The target was the DUF3846 domain-containing protein from Breznakia pachnodae.

Target sequence: MGKIKVLVYEPSKMPEAREIENTLEVLQELVGGHIENVRLDCNVNLICNEEGKIKNLPPSIYLYNDVIAGTCIFAGDDRENEDYKSLDDSQIVSTILLIASHNGDYDNLLKCAKTIYYKEEVNE

Starting binder, an 80-residue miniprotein: SLPLELLSEKEKSDIIGEVVTTMGLPEDLPNVNVARSQRTGIIFVVIKRSEDSLDVYIVRKNPDGTYEILDAFRLEKEKN

Co-folded model of the target and the binder:
């Protein structure tokens, strides 16, 4: 298993693109416990701590009738292999816009999307 | 659960088709991502136009079932 490109979204911070090892151990380290998976429209999985609310972790994203607590990871959905995969550029932007729509911090998240997109091109 | 109903593949295809037609885009775009906000109902259509550019369309589904493009902009990578 190699590295995949994901978005990491910590409470009170902006989303950050990172390359991480696609292993249960790394995912659990980042979220701080056992993981829970939520599918989003953009063929993206939201990965979070399954006990985040019980552990009283700070909120990160407000879904319609739910709140996700603690650090989130957004990764591509490889349905054929039942696995995670890298986000592409379109998914990164779609995901940030979804976060903005759910959390209401539109101007800062749009600026964040532009920053992530530019920085990844420079690193290539 | 209840409010997290995702767009079906048919719905995504319909939305892409209407954006393509309305904006006069090529029919066979290779990378199109569609997502709906469960909180607002707003639809985001993100299209990779080149290695260095993405088109973003902000779309609403009207009560009559048609789609309306509320905003459109391009994200471009700068090469220096």
């Amino acid at each position: 298993m190699g590295k995949i490109k994901v978005l990491v979204y910590e409470p009170s911070k902006m989303p950050e693109a990172r390359e991480i090892e696609n292993t249960l151990e790394v995912l659990q380290e980042l979220v701080g416990g056992h993981i829970e998976n939520v599918r989003l429209d953009c063929n993206v999985n939201l990965i979070c701590n399954e006990e985040g609310k019980i552990k009283n972790l700070p909120p990160s994203i407000y879904l319609y009738n739910d709140v996700i607590a603690g650090t989130c990871i957004f990764a591509g959905d490889d349905r054929e292999n039942e696995d995670y995969k890298s986000l592409d550029d379109s998914q990164i932007v779609s995901t940030i816009l979804l976060i903005a729509s759910h959390n209401g911090d539109y101007d800062n998240l749009l600026k964040c999307a532009k920053t992530i997109y530019y920085k990844e091109e420079v690193n290539e | 659960s209840l409010p997290l109903e995702l767009l079906s593949e048919k719905e995504k295809s319909d939305i892409i088709g209407e954006v393509v037609t309305t904006m006069g885009l090529p029919e066979d775009l290779p990378n199109v991502n569609v997502a709906r906000s469960q909180r607002t109902g707003i639809i985001f259509v993100v299209i990779k136009r080149s290695e260095d550019s993405l088109d973003v369309y902000i779309v609403r589904k009207n009560p009559d079932g048609t789609y309306e493009i509320l905003d459109a902009f391009r994200l471009e990578k700068e090469k220096n």

Every structure and every effect on binding here came from prediction, so take them as presumably reasonable guesses rather than measurements.

In the first mutant, R36Y with K48L was predicted to reduce binding relative to the starting design, our initial reference. On the binder's first strand, R36 had made a backbone hydrogen bond to target D41, whereas tyrosine only grazed that area. On the second strand, K48 had formed a salt bridge with target D89, and leucine found no lasting partner. Either loss could have mattered, and both edits were dropped.

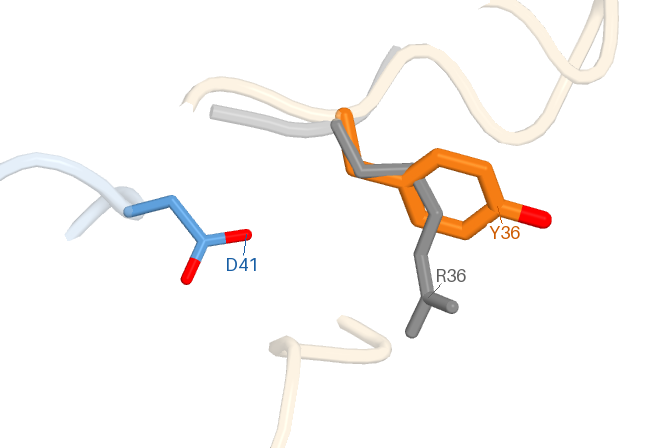
Binder edit R36Y beside target D41, with the old side chain in gray, the new one in orange and target residues in blue, as in all the close-ups. Dashes in these pictures mark polar contacts in a single prediction; some don't hold up in repeat predictions, and the text doesn't count them.

It seemed from the prediction that the N31Q and Q38E mutant bound about as strongly as the reference. Both edits lay in binder loops. N31 had hydrogen-bonded to target D88 and S90; the longer glutamine still bonded to S90 and rested against D88. Glutamate at 38 settled against target Y64, which the glutamine had only brushed. These exchanges brought no net gain, so the reference stayed.

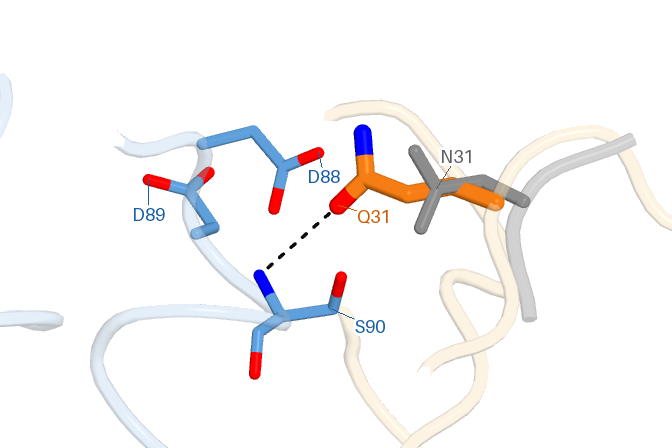
Binder edit N31Q with target D88, D89 and S90.

Consider L4F with K77E, which lowered the predicted affinity. Near the binder's N-terminus, L4 had leaned on target L63, while phenylalanine made no persistent contact. In the C-terminal loop, K77 had formed salt bridges with target D89 and E121, and glutamate instead put a negative charge near D89. Repulsion was a plausible cause, though the pair did not separate it from the lost leucine contact.

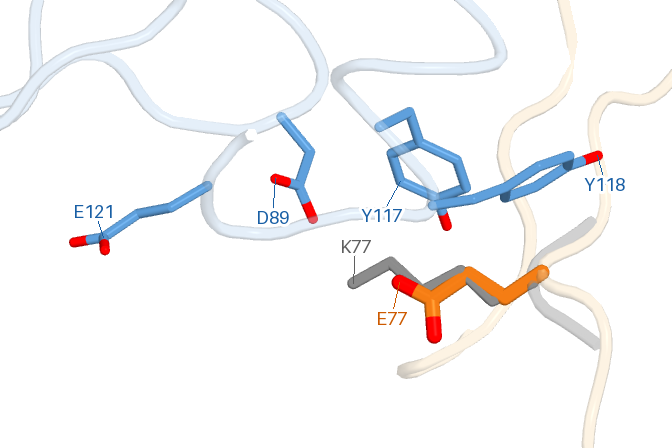
Binder edit K77E with target D89, Y117, Y118 and E121.

Against the target, the form carrying K48H and S53A was computed to perform better than the reference. Histidine gave up the salt bridge to target D89, but lay against target S90 and hydrogen-bonded to it. On the third strand, alanine kept the serine's backbone hydrogen bond to target Y117, and neighboring binder D52 gained one as well. Neither edit could be credited alone, and both went into the new reference.

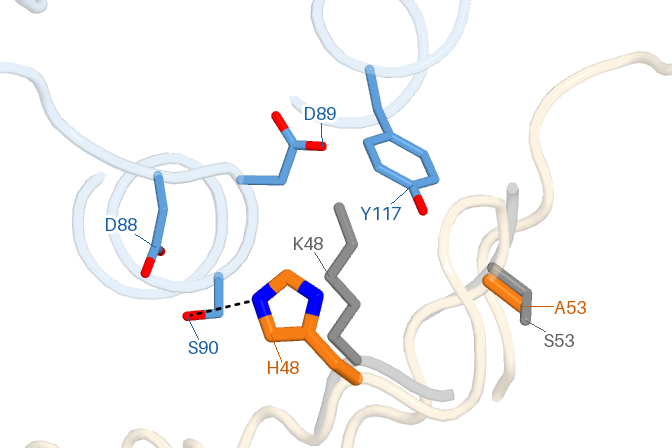
Binder edits K48H and S53A with target D88, D89, S90 and Y117.

In this binder, L6Y was predicted to weaken binding. The leucine, in the N-terminal loop, had rested on the target strand formed by R39, L40 and D41, and tyrosine touched the same residues. The contacts did not explain the decline, and leucine stayed.

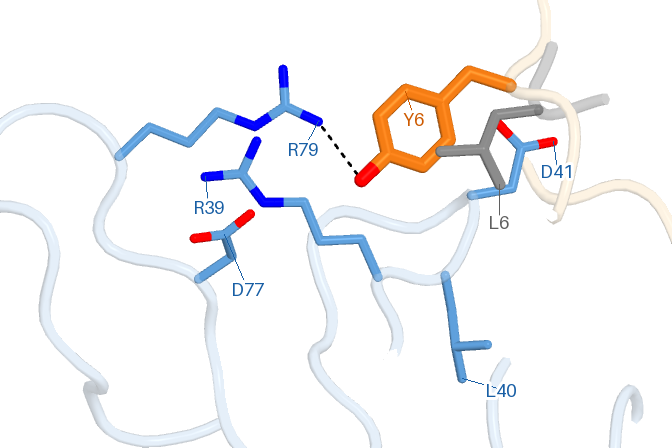
Binder edit L6Y with target R39, L40, D41, D77 and R79.

The T40E and L75Q mutant appeared, by computation, to bind far less strongly than the reference. Binder T40, in a loop, had hydrogen-bonded to target S101, and L75, on the fourth strand, had nestled against target V93, K114 and Y117. After the edits, the binder could not be placed reliably, so there were no new contacts to read. Adding a charge at a small polar site or making a hydrophobic contact polar could each have been costly.

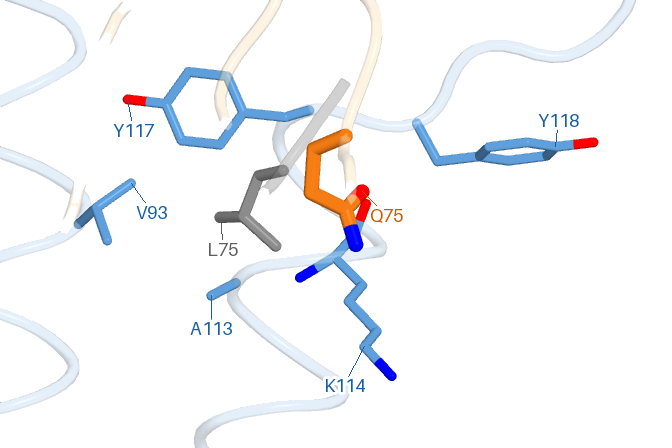
Binder edit L75Q with target V93, A113, K114, Y117 and Y118.

Now take R39F, for which the predicted affinity fell sharply. This binder loop arginine had lain against target H102 and hydrogen-bonded to its backbone. Phenylalanine touched H102 and target Y62, but its ring could not donate that bond. Binder T40 also lost its hydrogen bond to target S101, and binder F44 its contact with target L98. Although binder Q38 gained contacts, the arginine probably helped seat this region in a way the ring could not.

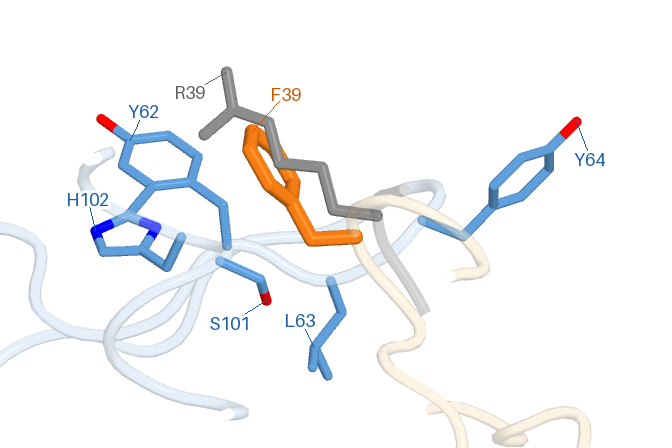
Binder edit R39F with target Y62, L63, Y64, S101 and H102.

The form with S50G and L70I outperformed the reference in the prediction. Position 50 lay in a binder loop and position 70 on the fourth strand, and neither engaged the target consistently, before or after. Glycine can ease a turn and isoleucine generally suits strands, so the benefit may have come through the binder's own fold, but the contacts offered no explanation. Both edits were carried forward.

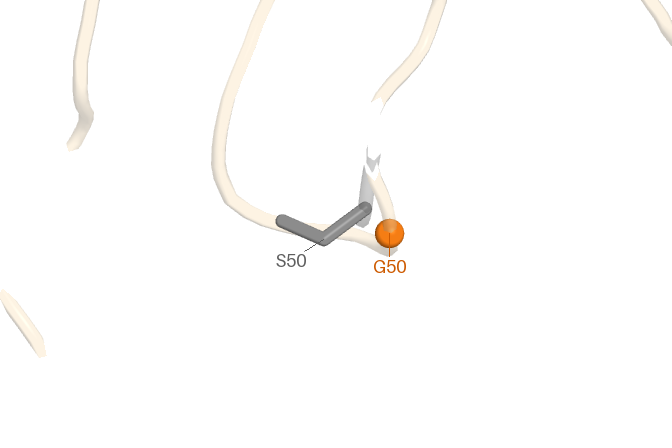
Binder edit S50G, with no target residue near enough to be drawn.

A53G reduced the modelled binding. Alanine had made a backbone hydrogen bond to target Y117, while glycine hardly reached that residue, and binder H48 lost its hold on target S90. Serine and alanine had both supported the backbone bond, so I would infer that glycine's flexibility loosened this end of the third strand. Alanine was retained.

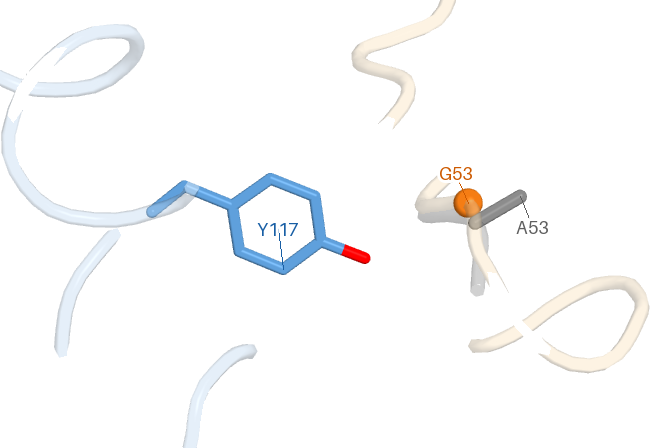
Binder edit A53G beside target Y117.

It seemed that the A35G mutant bound less strongly than the reference, going by the prediction. On the binder's first strand, the alanine methyl group had sat against L98 of a target helix. Glycine lost that contact and only skimmed target D41 and C42. Even this small piece of hydrophobic surface apparently counted, though a more flexible strand may also have contributed.

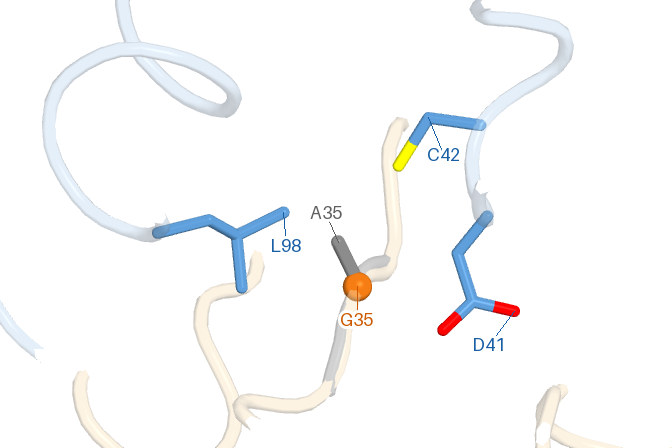
Binder edit A35G with target D41, C42 and L98.

Consider I42L, which neither raised nor lowered the computed affinity to any clear degree. The isoleucine, on the binder's second strand, had no regular target partner, and leucine made only glancing contact with target Y106. A conservative swap at the margin of the interface was evidently tolerated, but it was not adopted.

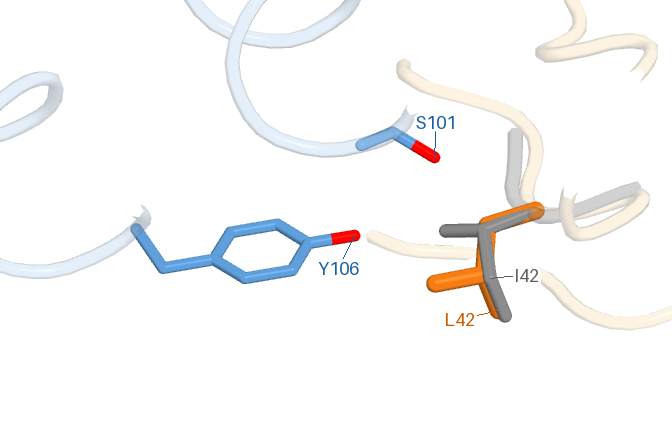
Binder edit I42L with target S101 and Y106.

Against the target, the K77D form was predicted to perform far worse than the reference. The lysine had made a salt bridge with target D89 and lain along target Y117 and E121. Aspartate lost the bridge, touched target Y118 and brought its negative charge close to E121. This time the edit stood alone, and it suggested that this acidic part of the target favored a long, positively charged side chain.

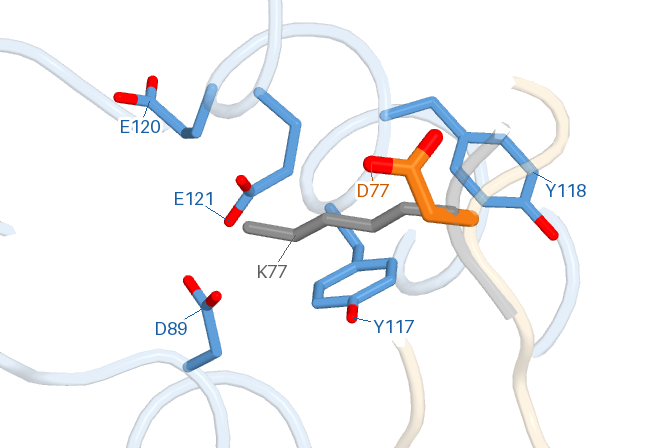
Binder edit K77D with target D89, Y117, Y118, E120 and E121.

In this binder, V46L boosted the predicted binding. From the second strand, valine had met S90, V93 and S94 on a target helix, and leucine met the same residues, perhaps filling the space more fully with its extra carbon. Around it, binder N33 gained a hydrogen bond to target S90, binder L54 a backbone hydrogen bond to target Y117, and binder K77 a contact with target V122. Binder H48 let go of S90, and L54 of target D89. This mutant became the reference.

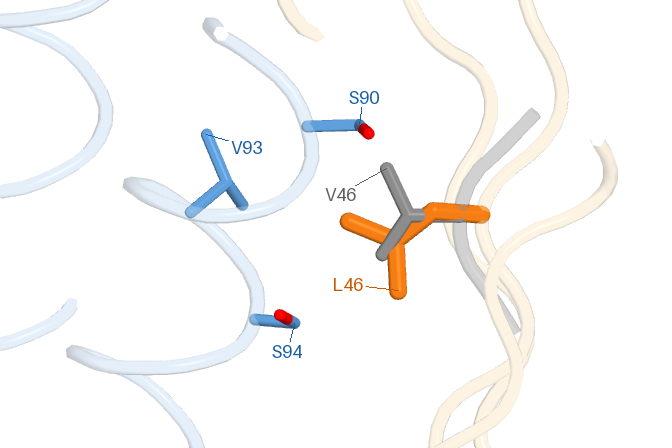
Binder edit V46L with target S90, V93 and S94.

The F73E and K77I mutant was modelled as binding much less strongly than the reference. On the binder's fourth strand, F73 had covered target L110, a hydrophobic partner ill suited to glutamate. Binder K77 had held its salt bridge to target D89 and a hydrogen bond to the backbone of target E121, neither of which an isoleucine side chain could make. No dependable arrangement of the complex emerged, and the damage could not be divided between the edits.

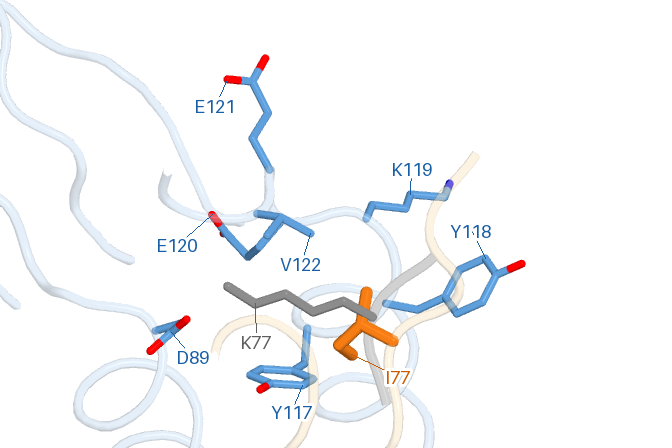
Binder edit K77I, with the mutant laid onto the earlier design's pose, near target D89, Y117, Y118 and E120 to V122.

Take D52K together with L75F, where the expected affinity went down. Binder loop position 52 stayed at the fringe of the interface with either charge. Phenylalanine at 75 kept the leucine's contacts with target V93, K114 and Y117 and added A113. However, binder K77 slipped off target V122, and binder E78 lost its backbone pairing with target Y118. The larger ring may have displaced the binder's tail, although D52K could not be ruled out as the cause.

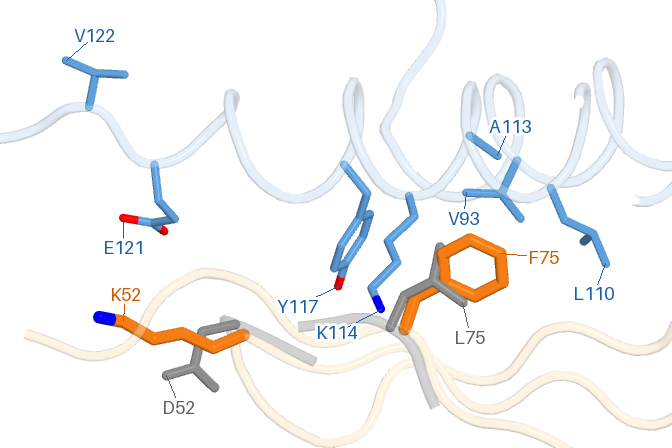
Binder edits L75F and D52K with target V93, L110, A113, K114, Y117, E121 and V122.

The K77N form fared far worse than the reference in the prediction. Asparagine lost the salt bridge to target D89 and the bond to the backbone of target E121, and made only faint contact with target Y117 and Y118. The backbone pairing of binder E78 with Y118 went too. Since asparagine is neutral, repulsion could not be the whole story at this position; the lysine's charge and reach were probably useful in themselves.

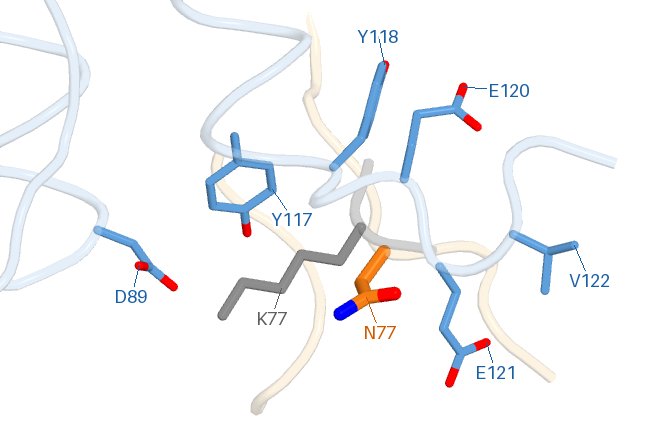
Binder edit K77N with target D89, Y117, Y118, E120, E121 and V122.

Together, L7D and R36A were predicted to cut binding severely. Binder L7, in the N-terminal loop, and binder R36 had each made a backbone hydrogen bond to target D41, with the leucine also lying against it. Both bonds disappeared: aspartate had no stable contact, and alanine was scarcely in touch. An acid may have been unwelcome beside D41, and both replacements tried at 36 had come with loss of that backbone bond, but neither edit was isolated here.

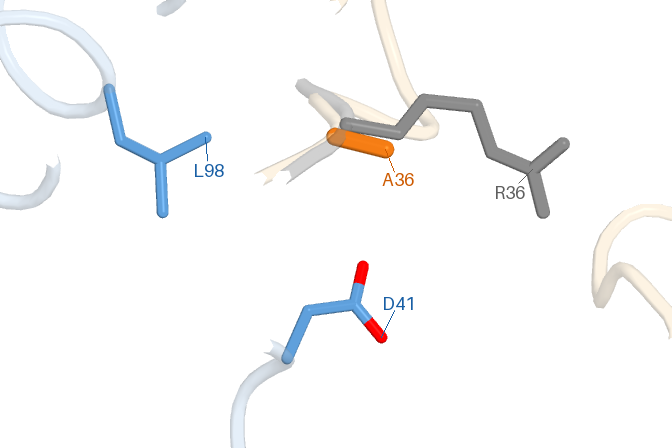
Binder edit R36A with target D41 and L98.

The L7Y mutant seemed to bind less strongly than the reference, again as computed. Tyrosine preserved both the leucine's backbone hydrogen bond to target D41 and its close contact with that residue. The contacts therefore left the result unexplained, though it echoed the preference for leucine over tyrosine at binder position 6.

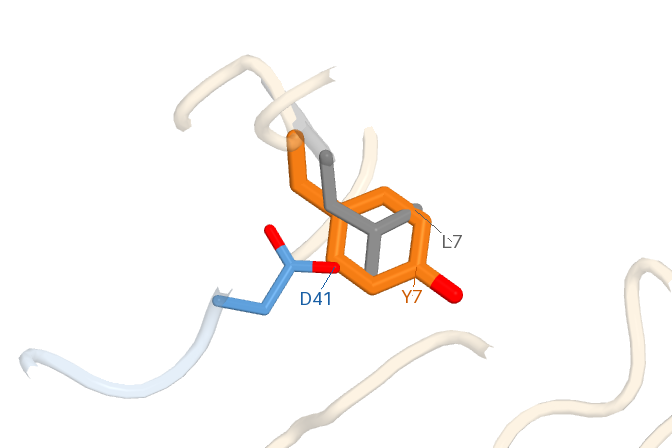
Binder edit L7Y beside target D41.

Consider N33L, which lowered the predicted affinity. From the binder's first strand, asparagine had hydrogen-bonded to target S90 and S94, including the backbone of S90. Leucine occupied the same site, against target C42, S90, Q91 and S94, but made none of those bonds, and binder L7 lost its side-chain contact with target D41. This serine-lined patch apparently preferred a polar partner, and asparagine stayed.

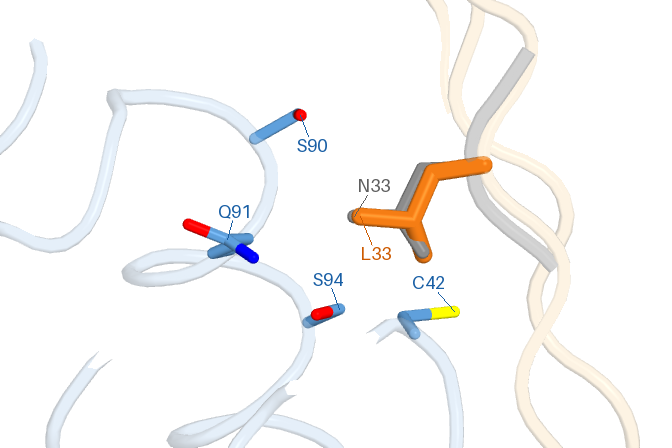
Binder edit N33L with target C42, S90, Q91 and S94.

That left the reference established by V46L as the best design overall. It carried V46L, K48H, S50G, S53A and L70I, and it was predicted to bind far better than the start, with a confidently modelled interface.

Final binder: SLPLELLSEKEKSDIIGEVVTTMGLPEDLPNVNVARSQRTGIIFVLIHRGEDALDVYIVRKNPDGTYEIIDAFRLEKEKN

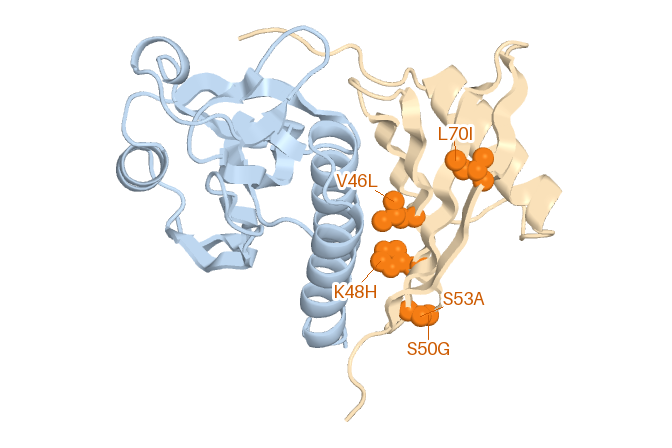
The final complex, with the target in pale blue, the binder in pale orange and the side chains that differ from the start as orange spheres.

So what did this target want from a binder? The predictions favored a hydrophobic face against its helices: binder A35 on target L98, F44 on L97 and L98, L46 and L54 around V93, F73 on L110, and L75 against V93, K114 and Y117. Leucine was preferred to valine at 46, and alanine to glycine at 35. Binder F44 and L54 were never varied, and F73 and L75 only in pairs, so their roles rested mainly on contacts.

Around that face, the predictions favored specific polar partners. The best supported was binder K77, long and positive, reaching target D89 and the backbone of E121. Binder R39 bonded to the backbone of target H102, binder N33 to target S90 and S94, and the hydroxyls of binder S37 and T40 to target S101. Backbone hydrogen bonds secured the edges, from binder L7 and R36 to target D41, from binder A53 and L54 to target Y117, and from binder E78 to target Y118. Binder H48, G50 and I70 each arrived in a favorable pair of edits, but had no steady target contact in the final design.

Finally, the predictions argued against acidic or neutral replacements for binder K77, against phenylalanine at 39 or leucine at 33, against glycine at strand positions 35 and 53, and against tyrosine in place of the leucines at 6 and 7.